# Shaping a nanobody against a DUF433 protein

The target is a DUF433 domain-containing protein from an Anaerolineae bacterium.

Target sequence: MSRETEYFSMTYIERKPNTTMYRVKGKGVTVAFLVDYIDDPEWPVARIAKAYGLTPAEIHAAWAFYYDHQAEIDEARRRNHEFYESLPSYREYFERKQRETNNEERSEER

Starting nanobody, numbered sequentially along the chain: EVQLVESGGGLVQAGGSLRLSCAASGSIAGVPFMGWYRQAPGKQRVVVASINGKGKKKYSNSVKGRFTISRDNAKNTVYLQMNSLKPEDTAVYYCWLGGQTGRAYWGQGTQVTVSS

A model of the two together, with the target as the first chain:
Amino acid sequence: MSRETEYFSMTYIERKPNTTMYRVKGKGVTVAFLVDYIDDPEWPVARIAKAYGLTPAEIHAAWAFYYDHQAEIDEARRRNHEFYESLPSYREYFERKQRETNNEERSEER
Amino acid sequence: EVQLVESGGGLVQAGGSLRLSCAASGSIAGVPFMGWYRQAPGKQRVVVASINGKGKKKYSNSVKGRFTISRDNAKNTVYLQMNSLKPEDTAVYYCWLGGQTGRAYWGQGTQVTVSS
Repeated sequence: MSRETEYFSMTYIERKPNTTMYRVKGKGVTVAFLVDYIDDPEWPVARIAKAYGLTPAEIHAAWAFYYDHQAEIDEARRRNHEFYESLPSYREYFERKQRETNNEERSEER
Repeated sequence: EVQLVESGGGLVQAGGSLRLSCAASGSIAGVPFMGWYRQAPGKQRVVVASINGKGKKKYSNSVKGRFTISRDNAKNTVYLQMNSLKPEDTAVYYCWLGGQTGRAYWGQGTQVTVSS
């Protein structure tokens, strides 16, 4: 390697393979969740950091990652918004209750 | 997979109060939406209250002013304080968490019965 420039790499963001669930490394907070806080005057970085147990570096890294992956992450946010703001339908709820046997089996596997 | 366990239901006289708790098996700090639904016998499930990650709360018109939703991230618990209870509040109350992938996690429900 030519010695003209030193490059620094820091790893803040992870995902499970073959998913679009990008998270702050070692924590349960996703990039998509933190996007809601961009430019919110009531949520300065210090408040976000305290509320979610994050460092300013982690928060800024999540936002930087978002800007490099906007289309993918905005699509995930759109899907979540539609689901949560519409609340689960009556039919969808009953279908989940019918599948509770599968939940019991999944609980035993975890 | 997140497991949810509701508690605090029971029988109470009209005008009384109950506090429901929903304990999650994992961290709720990064959960964008959480809430409570209820289902009365023979009726469809309806929203009661929700709270988002920023602490913004929403209530159905039938409970506004009487019920208060809150969350405690340190205890991974969501609460529903129910005051001035009426017989029409009788239902199974379900805790609900919205996952980051558009999935929902539901508790098993806790019965609330309000006698006149």

Every structure and outcome here is a computed prediction, with no binding measured.

## CDR1 and CDR2

Problem: What happens when the binder changes from F to Y at position 33 and K to I at position 54?

Solution: The mutant ranks far lower than the starting design, our baseline. In that baseline, binder F33 rests against target Y84. Binder K54 forms a salt bridge with target D40, hydrogen bonds to the backbone of D36, and lies against D36, Y37 and W43. Isoleucine can make neither polar interaction, a plausible cost, but the mutant has no reliable pose to inspect.

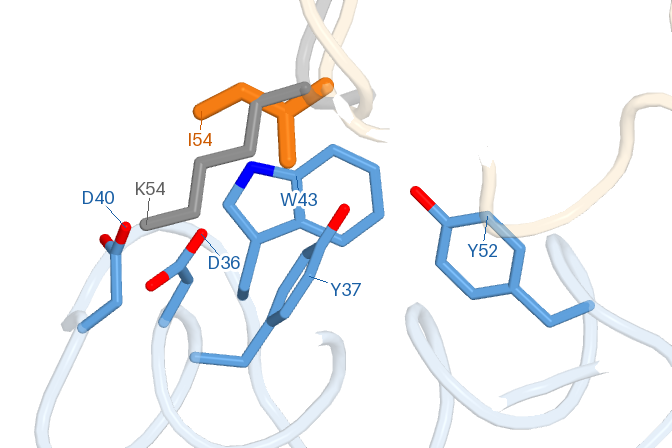
K to I at position 54, laid onto the baseline pose, with the old side chain gray, the new one orange and target D36, Y37, D40, W43 and Y52 blue. In every panel, a dashed line is a polar contact in that particular model; the description keeps to bonds found in a majority of the models.

Problem: How about V to K at position 31, K to M at position 54 and G to V at position 99?

Solution: Predicted binding is greatly reduced, and the nanobody cannot be placed with confidence. Binder V31 and G99 only graze the target, so K54 has the most contacts to lose. Methionine is similarly long but uncharged, hinting that length is not enough, though the other changes may contribute.

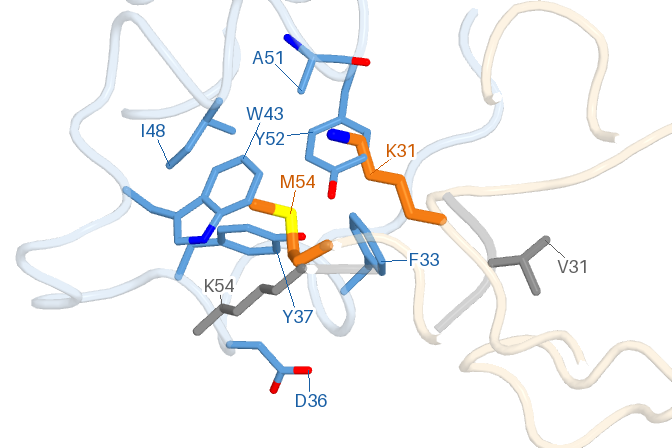
K to M at position 54 and V to K at position 31, overlaid on the baseline pose near target F33, D36, Y37 and W43.

Problem: What comes of G to A at position 53, T to D at position 101 and G to L at position 102?

Solution: This mutant comes out ahead in the prediction and becomes the baseline. Binder position 53 trades a backbone hydrogen bond with target Y52 for packing against target F33. In CDR3, D101 gives up threonine's contact with target M21 and just brushes R23, while L102 settles against target N80 and F83. The pose shifts, and binder R45 and Q100 gain hydrogen bonds to the target backbone. Added nonpolar surface where glycine offers none may explain the gain.

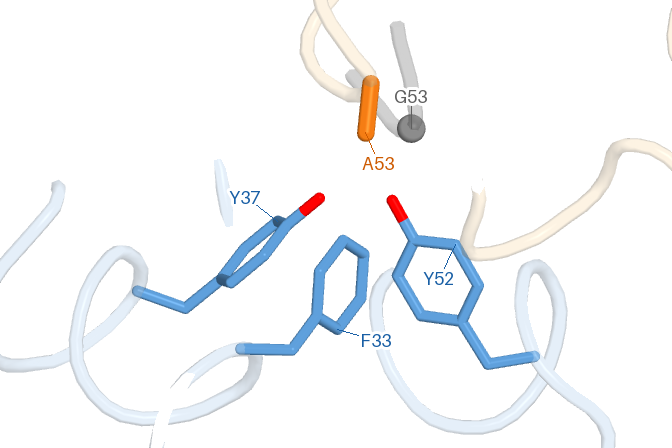
G to A at position 53, beside target F33, Y37 and Y52.

Problem: What do F to V at position 33, A to I at position 53 and G to I at position 98 do?

Solution: They give a much poorer predicted binder, with no dependable pose. Valine may be too short to reach target Y84 as phenylalanine does. The isoleucines could also crowd the spots where binder A53 meets target F33 and binder G98 skims target Y84.

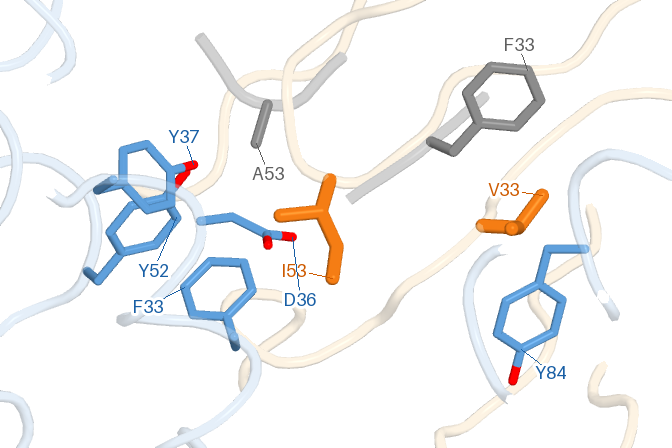
A to I at position 53 and F to V at position 33, with target F33, Y37, Y52 and Y84.

Problem: Where do A to Q at position 29 and K to D at position 54 leave the design?

Solution: It falls far behind in the prediction, and its placement is uncertain. Binder A29 hardly meets target A51 and Y52. Aspartate at position 54 would put a negative charge near target D36 and D40, so repulsion in place of a salt bridge is a likely contributor.

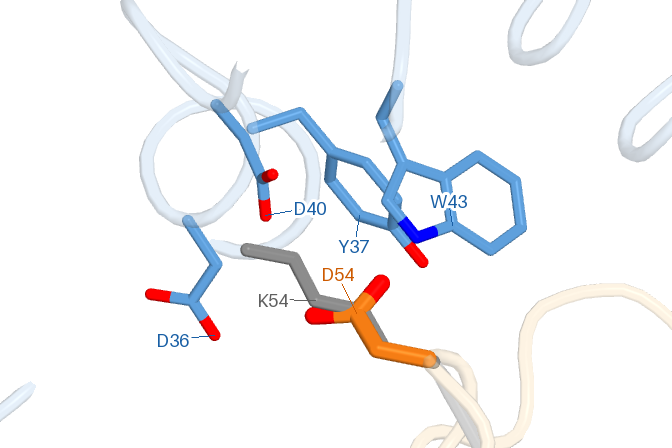
K to D at position 54, laid onto the baseline pose among target D36, Y37, D40 and W43.

## The face around target Y84 and L87

Problem: What is the effect of K to G at position 58 with D to G at position 101?

Solution: The pair is computed to be strongly unfavorable. Binder K58 has only a glancing contact with target E85, which glycine loses, and position 101 stays marginal. These contacts do not explain so large a drop. Extra backbone freedom might: the pose moves, and binder R45 and Q100 lose their hydrogen bonds to the target backbone.

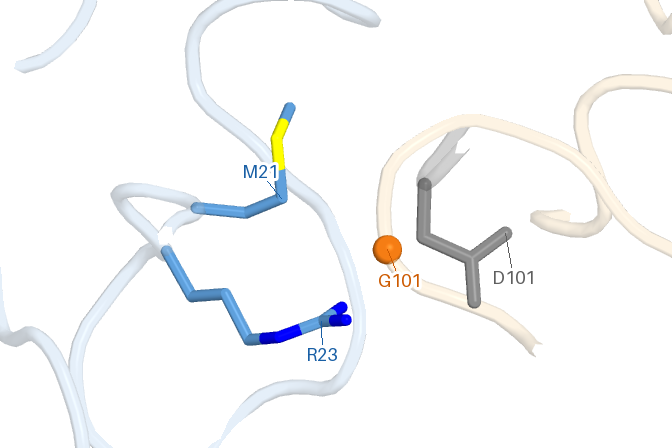
D to G at position 101, near target M21 and R23.

Problem: How does the binder fare with G to L at position 30 and A to L at position 104?

Solution: Predicted binding is improved, and both changes enter the baseline. Binder L30 lies against target G28, V29, F33 and Y52, a patch that glycine scarcely reaches. Binder L104 keeps alanine's contact with target F83 and exchanges P88 for L87 and Y93 as the pose adjusts. Either leucine could help by covering hydrophobic surface.

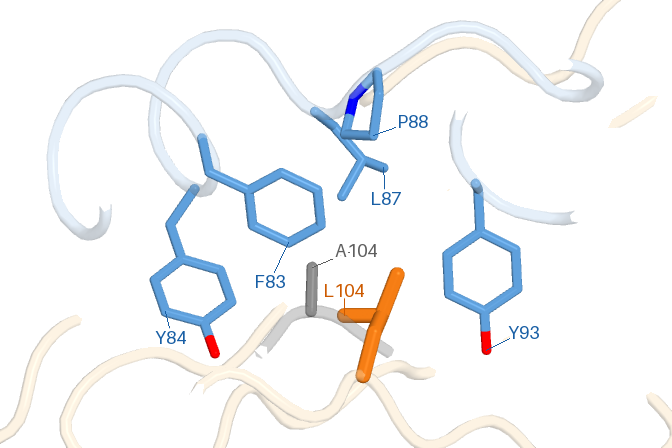
A to L at position 104, with target F83, Y84, L87, P88 and Y93.

Problem: What follows from L back to G at position 30, together with F to L at position 33?

Solution: The mutant ranks higher and is the new baseline. Position 30 gives up its packing, so that patch appears dispensable. Binder L33 touches both target Y84 and L87, where phenylalanine engages only Y84. In the shifted pose, binder P32 also meets target Y84, binder Y37 hydrogen bonds to the backbone of target L87, and binder Q44 bonds to target R91. This seating may outweigh the losses, including a salt bridge between binder K58 and target E85.

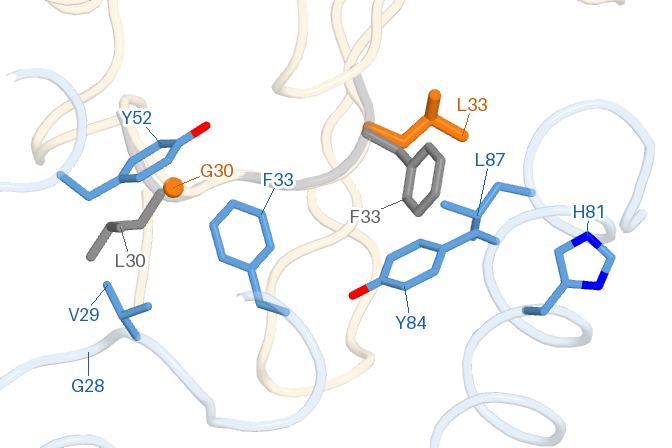
L to G at position 30 and F to L at position 33, with target G28, V29, F33, Y52, Y84 and L87.

## CDR3 and its neighbors

Problem: How do D to G at position 101 and L to I at position 104 compare with this baseline?

Solution: They come out far behind in the prediction. Position 101 grazes target M21 either way. Binder L104 sits against target L87, Y93 and F94 in the baseline, whereas I104 meets F83 and Y84. The pose moves, and the framework hydrogen bonds from binder Y37 and Q44 disappear. Isoleucine's branch near the backbone may fit poorly, though the glycine could also be responsible.

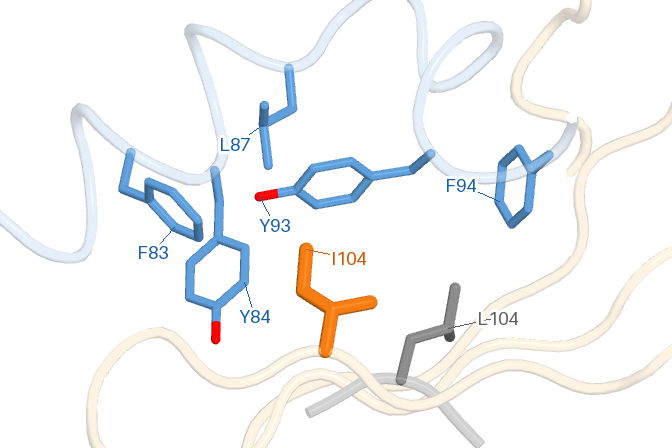
L to I at position 104, among target F83, Y84, L87, Y93 and F94.

Problem: What if D to G at position 101 is paired with L to S at position 104?

Solution: Predicted binding is sharply reduced. Small, polar serine retains only target Y93 of leucine's partners, and binder G101 merely skims target M21 and N80. Binder Q44 loses its bond to target R91 in an altered pose. Lost hydrophobic packing is a reasonable guess, but the glycine again prevents a clean comparison.

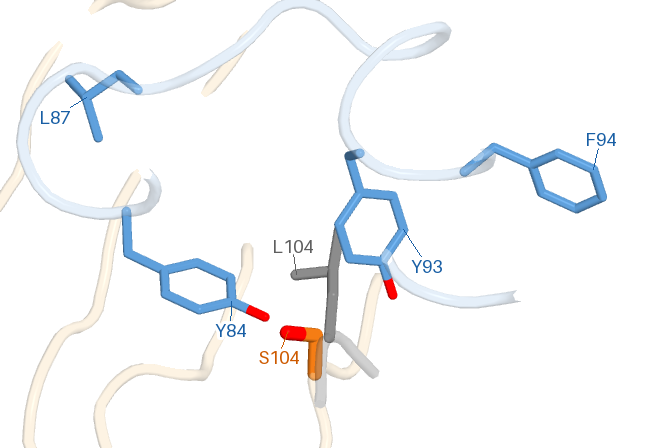
L to S at position 104, with target Y84, L87, Y93 and F94.

Problem: What results from D to Q at position 101 and R to S at position 103?

Solution: This is a far poorer predicted binder. Both original residues hardly touch the target. Q101 hydrogen bonds to target T20, rests on M21 and makes a backbone bond with N80, while S103 makes one with target Y84. However, the framework bonds from binder Y37 and Q44 are lost, suggesting that new loop contacts need not repay losses elsewhere.

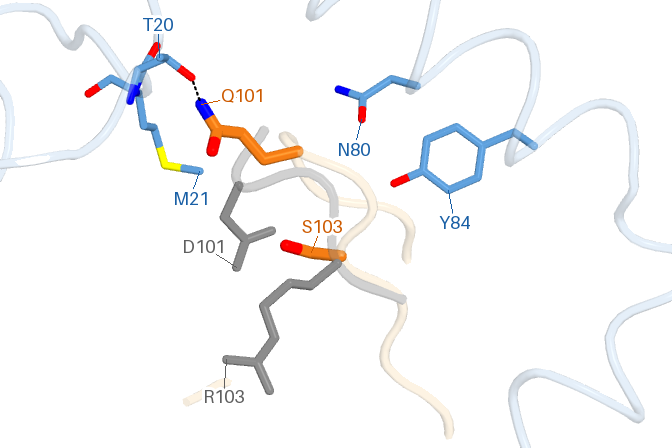
D to Q at position 101 and R to S at position 103, with the old binder laid onto the new pose near target T20, M21, N80 and Y84.

Problem: How about P to M at position 32, K to W at position 54 and Q to T at position 100?

Solution: The mutant ranks much lower and has no trustworthy pose. In the baseline, binder P32 touches target F33 and Y84, and binder Q100 hydrogen bonds to both the side chain and backbone of target T30. Threonine may lack that reach, and tryptophan cannot replace lysine's salt bridge. Any of the three could matter.

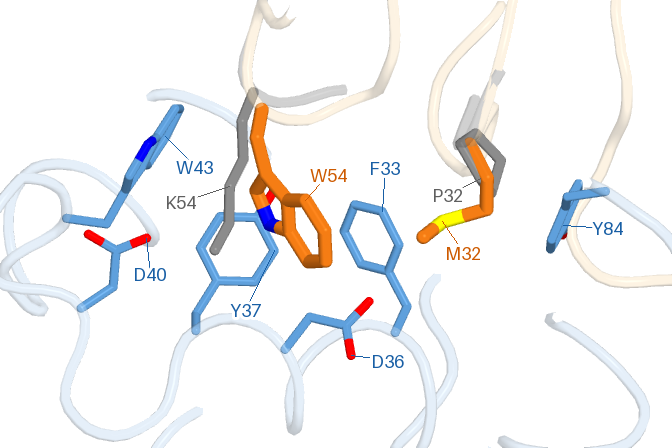
K to W at position 54 and P to M at position 32, overlaid on the baseline pose with target F33, D36, D40, W43 and Y84.

Problem: What happens with G to S at position 98 and D to S at position 101?

Solution: Predicted binding is reduced. Binder S98 presses on target Y84, which glycine only brushes, while S101 stays loosely near target M21 and R23. Both framework hydrogen bonds vanish, perhaps because even a small side chain at position 98 disturbs the fit, or because the aspartate helps shape the loop.

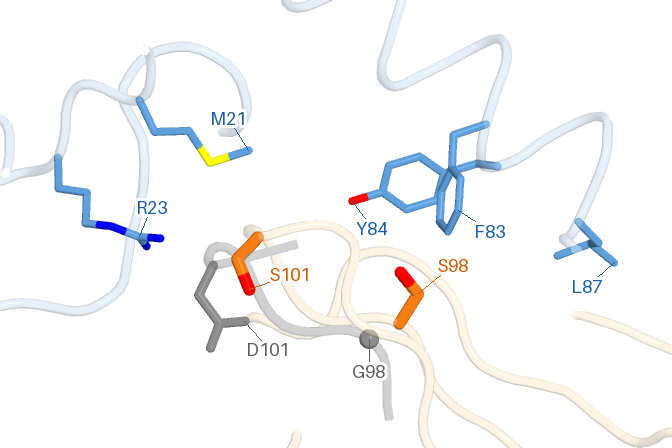
G to S at position 98 and D to S at position 101, with target M21, R23, F83, Y84 and L87.

Problem: What do G to W at position 98 and L to G at position 102 bring?

Solution: The combination is computed to be unfavorable. Binder L102 covers target M21, N80, F83 and Y84, and glycine holds none of them. Binder W98 picks up N80 and F83, but the pose shifts and both framework bonds go. Bulk at position 98 seems an incomplete substitute for the leucine.

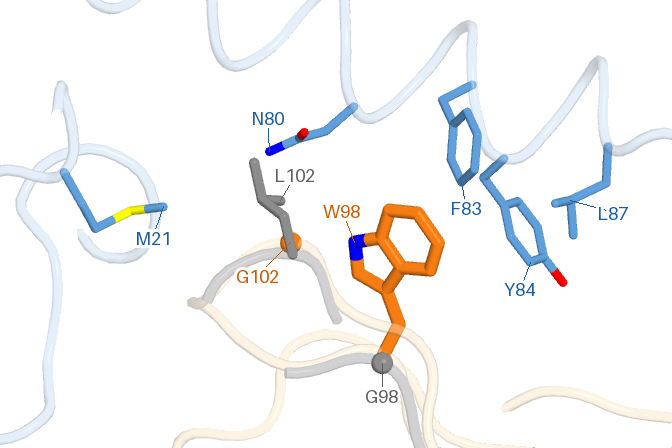
G to W at position 98 and L to G at position 102, near target M21, N80, F83 and Y84.

Problem: Where do K to V at position 54 and L to Y at position 102 land?

Solution: They land far behind in the prediction, without a credible pose. Valine cannot pair with target D40, and tyrosine may be too large for leucine's place by target M21 and F83. Their effects cannot be separated.

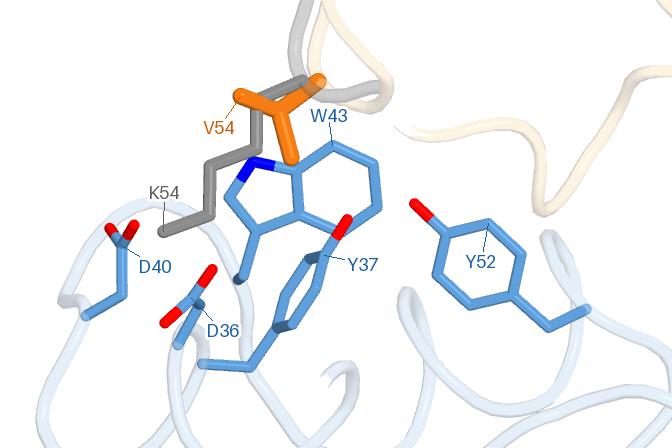
K to V at position 54, laid onto the baseline pose beside target D36, Y37, D40 and W43.

Problem: What is the outcome of G to V at position 98 with L to P at position 104?

Solution: The mutant ranks lower. Binder V98 replaces glycine's faint contacts with packing against target F83, Y84 and Y90. Binder P104 meets Y90 but abandons L87, Y93 and F94. The framework bonds are lost, as is binder G99's backbone bond to target Y84. Both new residues restrict the backbone, which may distort CDR3.

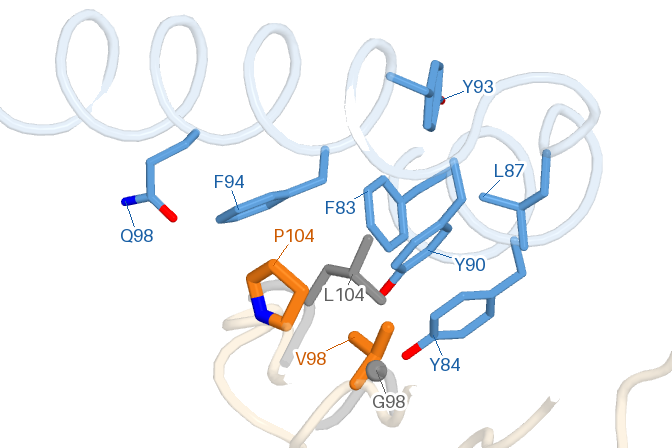
L to P at position 104 and G to V at position 98, with target F83, Y84, L87, Y90, Y93 and F94.

## The whole interface

The best design is the eighth mutant, which ranks far higher than the start. It carries F to L at position 33, G to A at position 53, T to D at position 101, G to L at position 102 and A to L at position 104, and its interface is predicted with confidence.

Final sequence: EVQLVESGGGLVQAGGSLRLSCAASGSIAGVPLMGWYRQAPGKQRVVVASINAKGKKKYSNSVKGRFTISRDNAKNTVYLQMNSLKPEDTAVYYCWLGGQDLRLYWGQGTQVTVSS

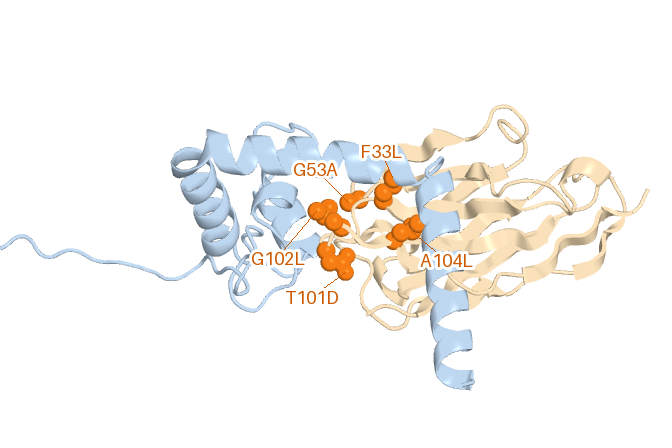
The final complex, with the target pale blue, the binder pale orange and side chains that differ from the start as orange spheres.

The predictions favor leucines at binder positions 33, 102 and 104, covering the largely hydrophobic surface of target M21, F83, Y84, L87, Y93 and F94 alongside binder W96 and W106. Against target F33, they favor the compact binder residues P32 and A53. Since the changes always come in groups, these individual preferences are inferences.

The favored polar contacts are binder K54 with target D36 and D40, binder Q100 with target T30, and binder Y37 and Q44 with the target's L87 backbone and R91. A long, positive side chain at position 54 looks especially important, as every mutant without it lacks a reliable pose.

The predictions also favor keeping binder G98 and D101, although the aspartate's sparse contacts do not show why. They argue against replacing the CDR3 leucines, and against adding local contacts at the expense of the framework's hydrogen bonds.